Target, UPF0102 protein ENR17_00985 from Bacteroidota: MPSNLETGKQGEQIATEFLEAKGWRIAERNWRAGRGEIDLIAWAEERLLVFVEVKTRAGDGFGGPEEAVDARKQDIMARTAGAYMEHIGYDWEIRFDIVAVLLKGDKVLEIRHVEDAFFPM

Starting nanobody, numbered sequentially along its chain: EVQLQESGGGLVQAGGSLRLSCAASGSPSRIKLMGWYRQAPGKQREVVAVIYNDQKATYVDSVKGRFTISRDNAKNTVYLQMNSLKPEDTAVYYCNVLAISDDGGTEWGKGTLVTVSS

Here is the predicted structure of the unmutated complex.
């Protein structure tokens, strides 16, 4: 079985390809500032920058509410997103999404894209 | 460190109006966006409206057409004009900001209570 690190990298690659198939442009992967990290940063439209949390699970199904992002992590993501916006000089609309990827070995069983999953502050 | 102070709440009859204000003070960093949130008794805090530096605003569906968010960037102040108020708008209203800060994030304030009677 692949390691947790390899499973996470696999899930992020799958999420990247999924979003690109929707016509999104991936700007960054695993972008870091301070103590925060954002799994994917992508352009859904010219003036819509989306910060994406990728949740990868191995097994036969999603575990329900563990797909959520808790308040502490939401706060860290918001600060990290603000740092990215400053880094590229971007002052317009943003959104926070979750992409959940369910794997069984190398097989993708399900991808869920939760648009506008939360708006942290 | 950024400090937030909400004001403008009160008791109003349904159909009435209130205007909320929130000033960001202390050692403000560059602010990317500002927002209004609310927490009704027994519920989680939810976003009401967000406004970006270009004055574009987004709203939760339940307040569209009734509430207007605006910002004064010179004063680092965000406003919420609330019209056609309904009893379900009763909540403590909070503001918050997304700012670039070397000193960490922004702490939530005490909020301002809005009570809408039927």
């Amino acid at each position: 079985m692949p390691s947790n690190l390899e499973t996470g990298k696999q899930g992020e690659q799958i999420a990247t390809e999924f979003l690109e198939a929707k016509g999104w442009r991936i700007a960054e992967r695993n972008w870091r500032a301070g103590r925060g990290e954002i799994d994917l940063i992508a352009w859904a439209e010219e003036r819509l920058l989306v910060f994406v949390e990728v949740k990868t699970r191995a097994g036969d199904g999603f575990g329900g509410p563990e797909e959520a992002v808790d308040a502490r992590k939401q706060d860290i993501m918001a600060r990290t997103a603000g740092a990215y916006m400053e880094h590229i000089g971007y002052d317009w609309e943003i959104r926070f999404d979750i992409v959940a990827v369910l794997l069984k070995g190398d097989k993708v069983l399900e991808i869920r894209h939760v648009e506008d999953a939360f708006f942290p502050m | 460190e950024v400090q937030l102070q909400e004001s403008g709440g009160g008791l109003v009859q349904a159909g009435g109006s209130l205007r909320l204000s929130c000033a960001a003070s202390g050692s403000p960093s560059r602010i990317k966006l500002m927002g209004w949130y609310r927490q009704a008794p027994g519920k989680q805090r939810e976003v009401v409206a967000v406004i970006y530096n270009d004055q574009k605003a987004t709203y939760v569906d339940s307040v569209k057409g009734r509430f207007t968010i605006s910002r004064d960037n010179a004063k680092n102040t965000v406003y919420l004009q609330m019209n056609s108020l309904k009893p379900e708008d009763t909540a403590v209203y909070y503001c918050n900001v997304l700012a670039i800060s070397d000193d960490g994030g922004t702490e939530w304030g005490k909020g301002t209570l809005v009570t809408v009677s039927s």

All structures and binding effects described here were predicted by computer, not measured experimentally.

## Design 1: positions 35, 52 and 56

The nanobody received asparagine in place of Gly35, phenylalanine in place of Tyr52 and arginine in place of Lys56. Predicted affinity decreased sharply. In the starting template, Tyr52 lay against target Trp92 and Glu93 and hydrogen-bonded to the target's Ile94 backbone, while Lys56 paired with that glutamate. The variant could not be placed reliably, leaving the culprit unclear.

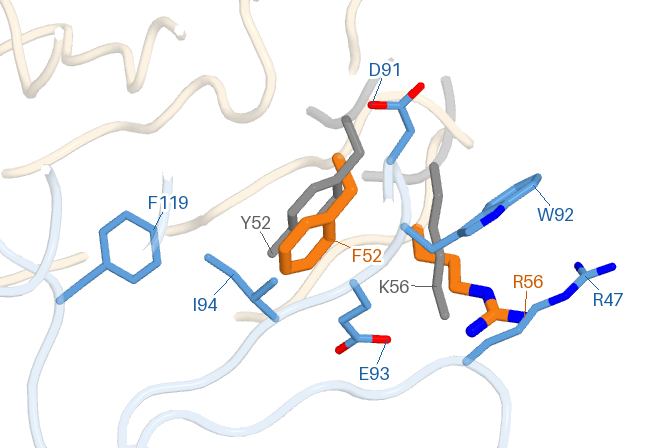
Phenylalanine in place of Tyr52 and arginine in place of Lys56 near target Trp92, Glu93 and Ile94, with old side chains gray, new ones orange and target residues blue. In every panel, a dashed line is a polar contact in that particular model; the text counts only contacts that most of the models share.

## Design 2: positions 35 and 58

Serine in place of Gly35, with valine in place of Thr58, was predicted to be severely damaging. The original residues only grazed target Met121 and Glu93, respectively, and no dependable binding mode emerged. With both replacements of Gly35 faring badly, that position may have lacked room for a side chain.

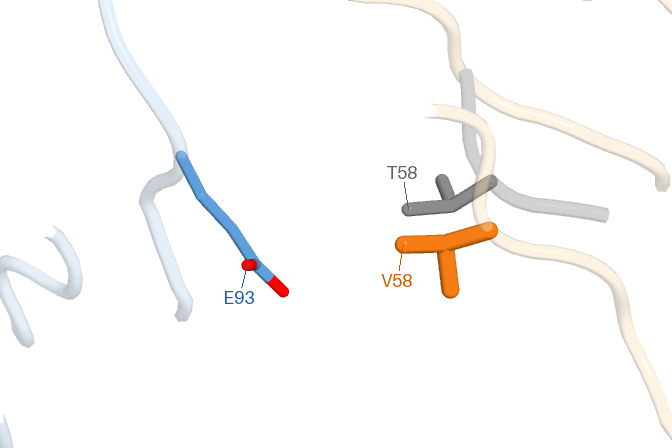
Valine in place of Thr58, near target Glu93.

## Design 3: positions 52 and 100

With histidine in place of Tyr52 and valine in place of Ile100, the nanobody was far less likely to bind, by the model. Ile100 had rested on target Gly82 and Glu86. Both replacements were smaller and might have loosened the fit, but the predicted arrangement was too uncertain to tell.

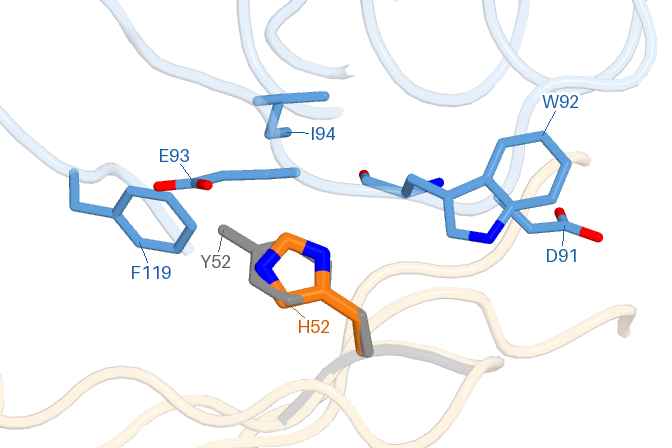
Histidine in place of Tyr52, overlaid on the template's pose near target Trp92 and Ile94.

## Design 4: positions 50 and 98

Isoleucine in place of Val50 and glutamine in place of Leu98 were predicted to destabilize the complex greatly. Val50 had touched target Phe119, and Leu98 the target's helical Ala78 and Gly82. No trustworthy pose resulted, though a polar amide plausibly suited that nonpolar patch poorly.

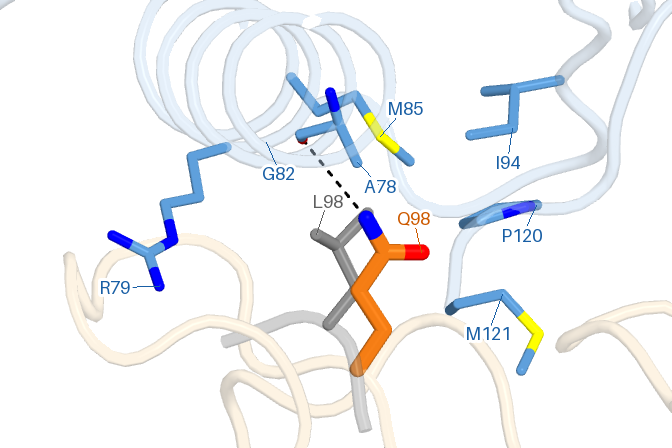
Glutamine in place of Leu98, near target Ala78 and Gly82.

## Design 5: positions 30, 33 and 98

Tyrosine in place of Arg30, valine in place of Leu33 and isoleucine in place of Leu98 were predicted to be tolerated, without improving on the template. Tyr30 gave up the salt bridge to target Glu86. Val33 kept target Phe119 but exchanged Ile94 and Met121 for Met85, while Ile98 touched target Ala78 and Met121. The hydrophobic contacts seemed able to redistribute among similar side chains.

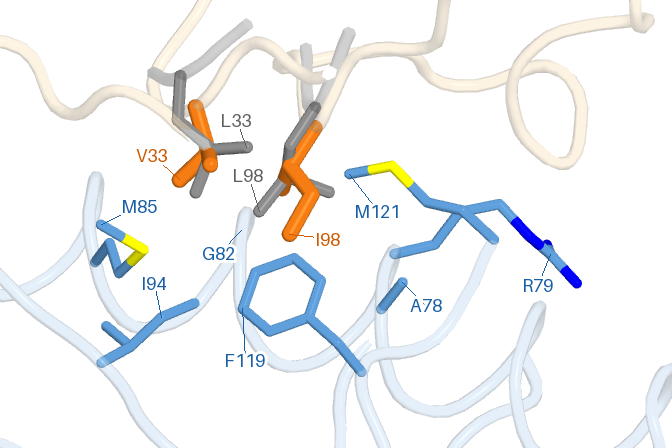
Isoleucine in place of Leu98 and valine in place of Leu33, near target Ala78, Met85 and Phe119.

## Design 6: positions 52, 54 and 105

The mutations were arginine in place of Tyr52, serine in place of Asp54 and tyrosine in place of Gly105. Their predicted effect was negative. Asp54 had hydrogen-bonded to target Trp92, beside Tyr52, whereas Gly105 only brushed target Arg79. The new contacts could not be established, so the loss remained unexplained.

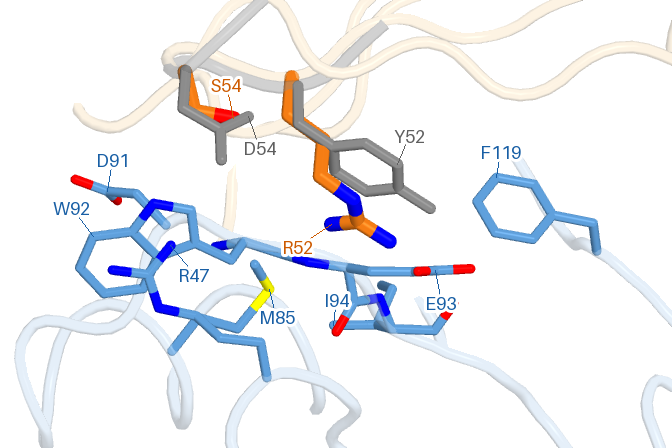
Arginine in place of Tyr52 and serine in place of Asp54, overlaid on the template's pose near target Trp92 and Glu93.

## Design 7: positions 52 and 98

Serine in place of Tyr52, alongside isoleucine in place of Leu98, lowered predicted affinity steeply. The model found no convincing pose. Since Ile98 had been tolerated in design 5, suspicion fell on the serine, probably too short to cover target Trp92 and Glu93.

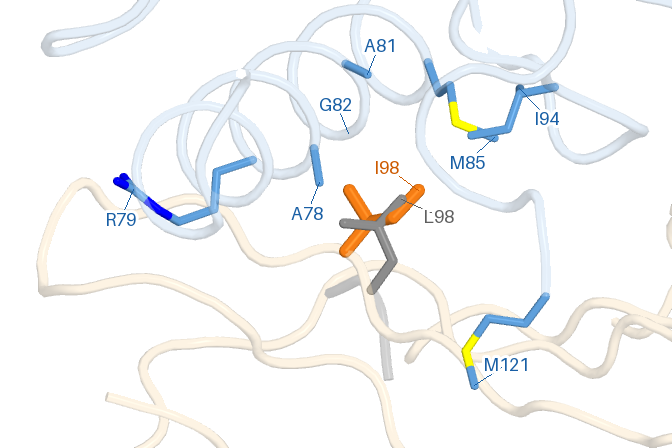
Isoleucine in place of Leu98, near target Ala78 and Gly82.

## Design 8: positions 52 and 54

Arginine in place of Tyr52 returned, now with methionine in place of Asp54, and was predicted to destabilize the complex severely. Both original residues had contacted target Trp92. Arginine might have paired with nearby target Glu93, but no reliable structure supported that.

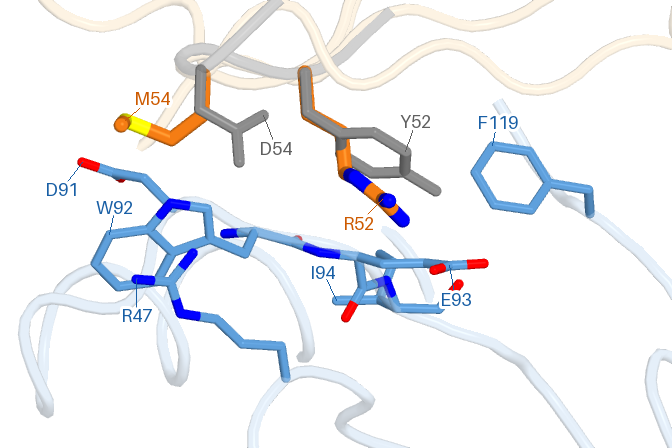
Arginine in place of Tyr52 and methionine in place of Asp54, overlaid on the template's pose near target Trp92 and Glu93.

## Design 9: positions 100 and 104

Threonine in place of Ile100 and tyrosine in place of Gly104 left predicted affinity essentially unchanged, and neither was kept. Tyr104 reached target Ala78 and Arg79, hydrogen-bonding to their backbone. However, Thr100 retained only target Glu86, losing Gly82, so gains and losses may have cancelled.

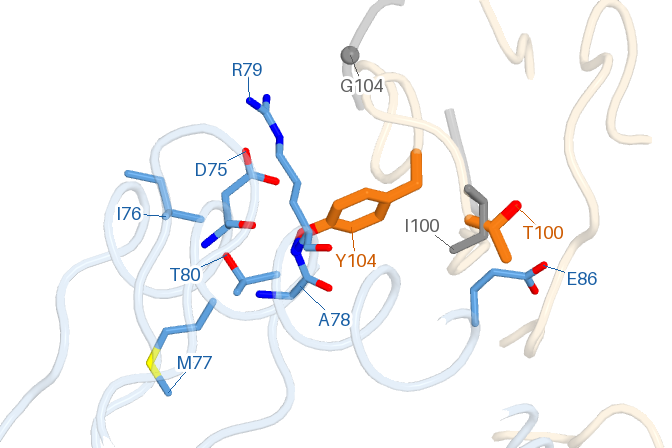
Tyrosine in place of Gly104 and threonine in place of Ile100 near target Ala78, Arg79 and Glu86, with the template overlaid on the new pose.

## Design 10: positions 58 and 102

Lysine in place of Thr58 and proline in place of Asp102 were predicted to stabilize the complex, and this design became the template. Where threonine had hardly reached target Glu93, the long, positive lysine formed salt bridges with it and target Asp116. Position 102 made no consistent contact before or after, although proline could have stiffened CDR3 while removing a negative charge. Either mutation may have contributed.

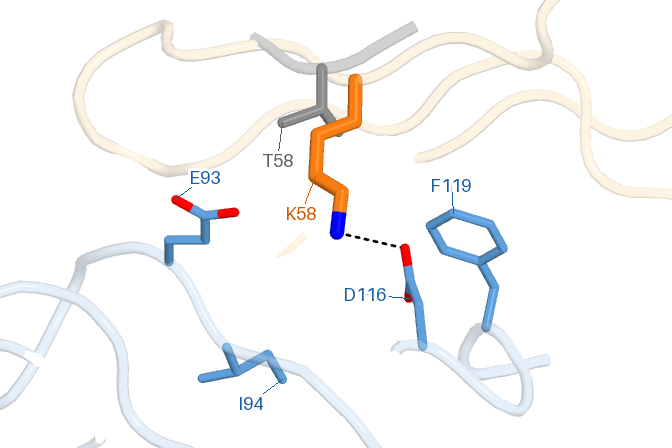
Lysine in place of Thr58, near target Glu93 and Asp116.

## Design 11: positions 30 and 54

With lysine in place of Arg30 and serine in place of Asp54, the predicted effect was neutral, so the template stayed. Lys30 lost arginine's salt bridges to target Glu86 and Asp91. Ser54 gave up the pairing with target Arg47 but stayed against target Trp92 and hydrogen-bonded to the target's Asp91 backbone, perhaps compensating.

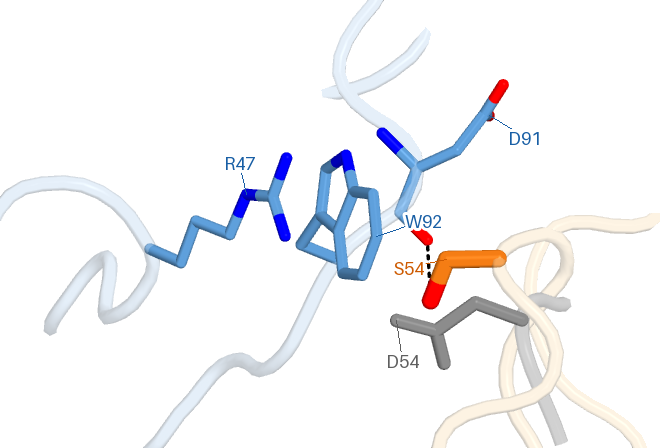
Serine in place of Asp54, near target Arg47, Asp91 and Trp92.

## Design 12: positions 54 and 98

Leucine in place of Asp54 and phenylalanine in place of Leu98 made binding much less likely, by the model. The pose was unresolved. Leucine could not reproduce aspartate's salt bridge to target Arg47, but neither could the tolerated serine. Crowding, there or against target Ala78 and Gly82, seemed more plausible.

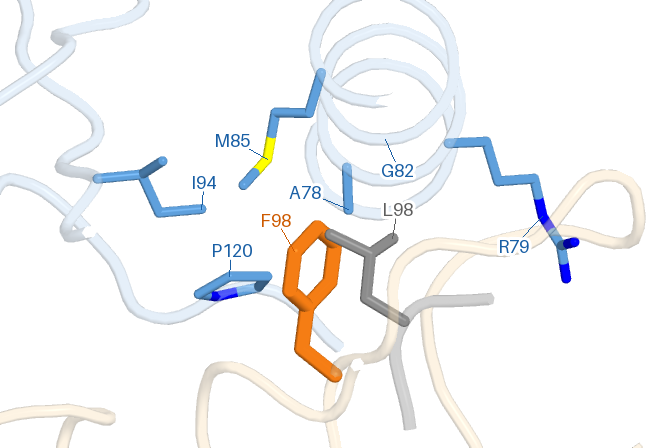
Phenylalanine in place of Leu98, near target Ala78 and Gly82.

## Design 13: positions 52 and 100

Glycine in place of Tyr52, with threonine in place of Ile100, was predicted to be damaging. Thr100 added a hydrogen bond to target Glu86, while the binder's Arg30 lost its salt bridge there. Gly52 lost all of tyrosine's contacts with target Trp92, Glu93 and Ile94. That was the likelier cause, given that design 9 had tolerated Thr100.

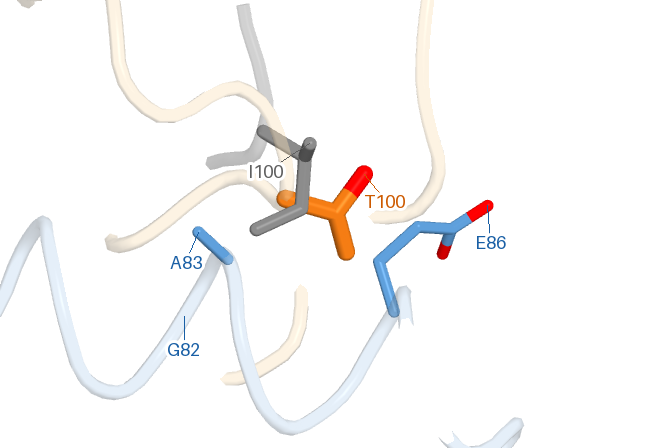
Threonine in place of Ile100, near target Glu86.

## Design 14: positions 32, 53 and 54

This design combined alanine in place of Lys32, arginine in place of Asn53 and serine in place of Asp54. Predicted affinity increased greatly, making it the new template. Ala32 kept contact with target Met85 but surrendered lysine's salt bridges to target Glu86 and Asp91. Arg53 turned asparagine's simple contact with target Asp91 into a salt bridge and also lay against target Trp92. Ser54 traded the pairing with target Arg47 for a hydrogen bond to target Glu93.

The nanobody also shifted, bringing its Tyr37 and Arg45 against target Met121 and separating its Lys56 and Lys58 from target Glu93. Moving positive charge from position 32 to 53 may have suited this acidic loop, though no mutation was tested alone.

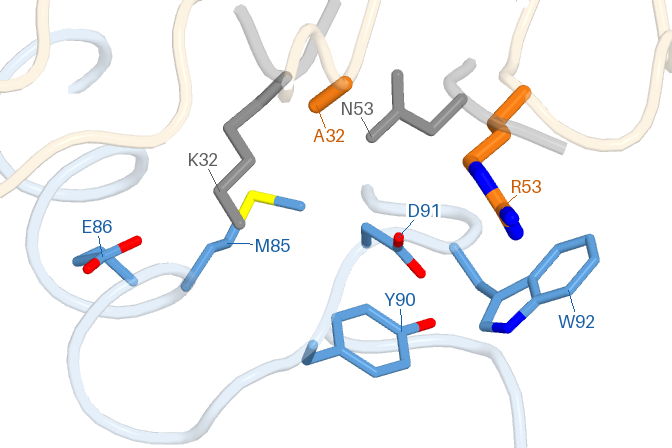
Alanine in place of Lys32 and arginine in place of Asn53, near target Met85, Asp91 and Trp92.

## Design 15: positions 30, 53 and 100

Tyrosine in place of Arg30, asparagine in place of Arg53 and aspartate in place of Ile100 had a strongly negative predicted effect. Tyr30 and Asn53 hydrogen-bonded to target Asp91, but the arginines' salt bridges to target Glu86 and Asp91 vanished. Where isoleucine had covered target Met85, Glu86 and Asp91, Asp100 set a negative charge beside that glutamate. Lost attraction and added repulsion probably compounded each other.

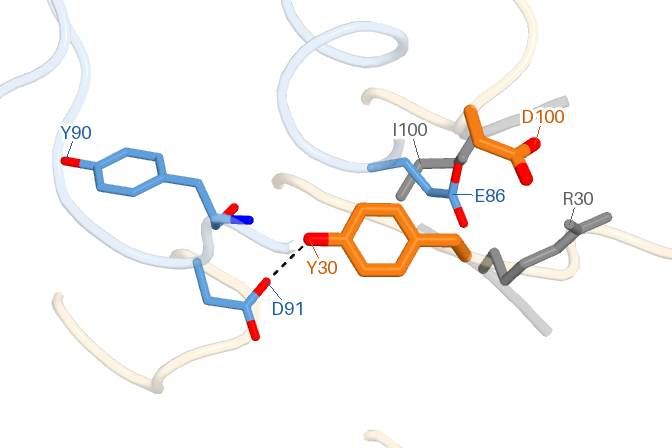
Aspartate in place of Ile100 and tyrosine in place of Arg30 near target Glu86 and Asp91, with the template overlaid on the new pose.

## Design 16: positions 98 and 101

Glycine in place of both Leu98 and Ser101 was predicted to be highly damaging. Leucine's contacts with target Ala78 and Phe96 disappeared, as did the backbone hydrogen bond from position 101 to target Gly82, and the nanobody shifted. The glycines probably left a hydrophobic gap and a floppier CDR3.

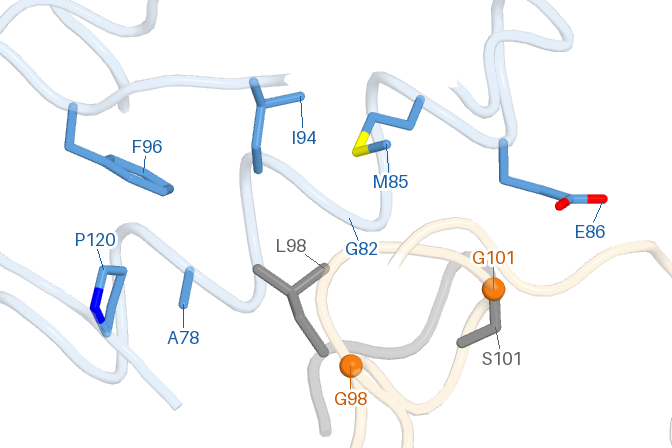
Glycine in place of Leu98 and Ser101, near target Ala78, Gly82 and Phe96.

## Design 17: positions 52 and 105

Methionine in place of Tyr52 and serine in place of Gly105 were predicted to be advantageous, and both were kept. Met52 stayed against target Glu93 but lost tyrosine's contact and backbone hydrogen bond with target Ile94, which the binder's Leu33 now touched. Ser105 only skimmed target Arg79. These contacts did not clearly explain the gain, though flexible methionine may have fitted the shifted pose better.

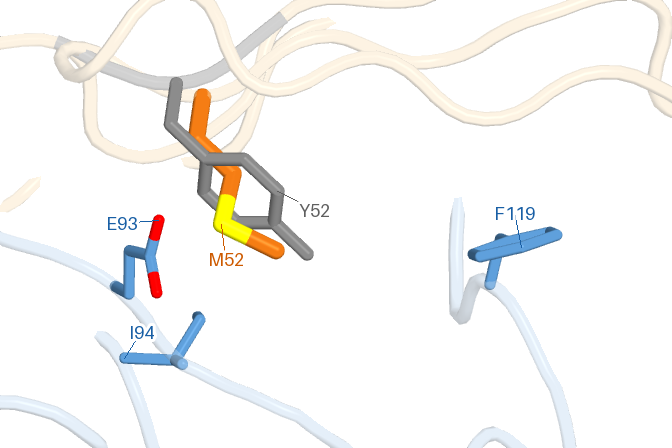
Methionine in place of Tyr52, near target Glu93 and Ile94.

## What the predictions favored

Design 17 was the best overall, with a confidently modelled interface and far higher predicted affinity than the start. It carried the mutations from designs 10, 14 and 17.

Final sequence: EVQLQESGGGLVQAGGSLRLSCAASGSPSRIALMGWYRQAPGKQREVVAVIMRSQKAKYVDSVKGRFTISRDNAKNTVYLQMNSLKPEDTAVYYCNVLAISPDGSTEWGKGTLVTVSS

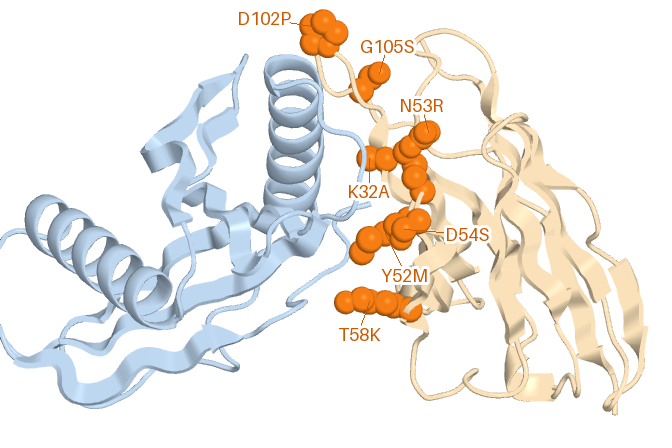
The final complex, with the target pale blue, the nanobody pale orange and side chains differing from the start as orange spheres.

The predictions favored positive side chains facing the target's acidic residues: Arg30 at target Glu86 and Asp91, Arg53 at Asp91, and Lys58 at Asp116. Between these sat small residues, Ala32 against target Met85 and polar Ser54 against target Trp92 and Glu93.

They also favored moderately sized aliphatic residues at binder positions 33, 50, 98 and 100, covering target Ile94, Phe119, Ala78 and Met85, while framework Tyr37 and Trp108 met target Met121. Position 52 did best with methionine in the later template and tyrosine before it.

Always in combination with other mutations, the predictions disfavored replacing Gly35, tiny or charged residues at 52, large hydrophobic residues at 54, glycine, glutamine or phenylalanine at 98, and an acid at 100 beside target Glu86.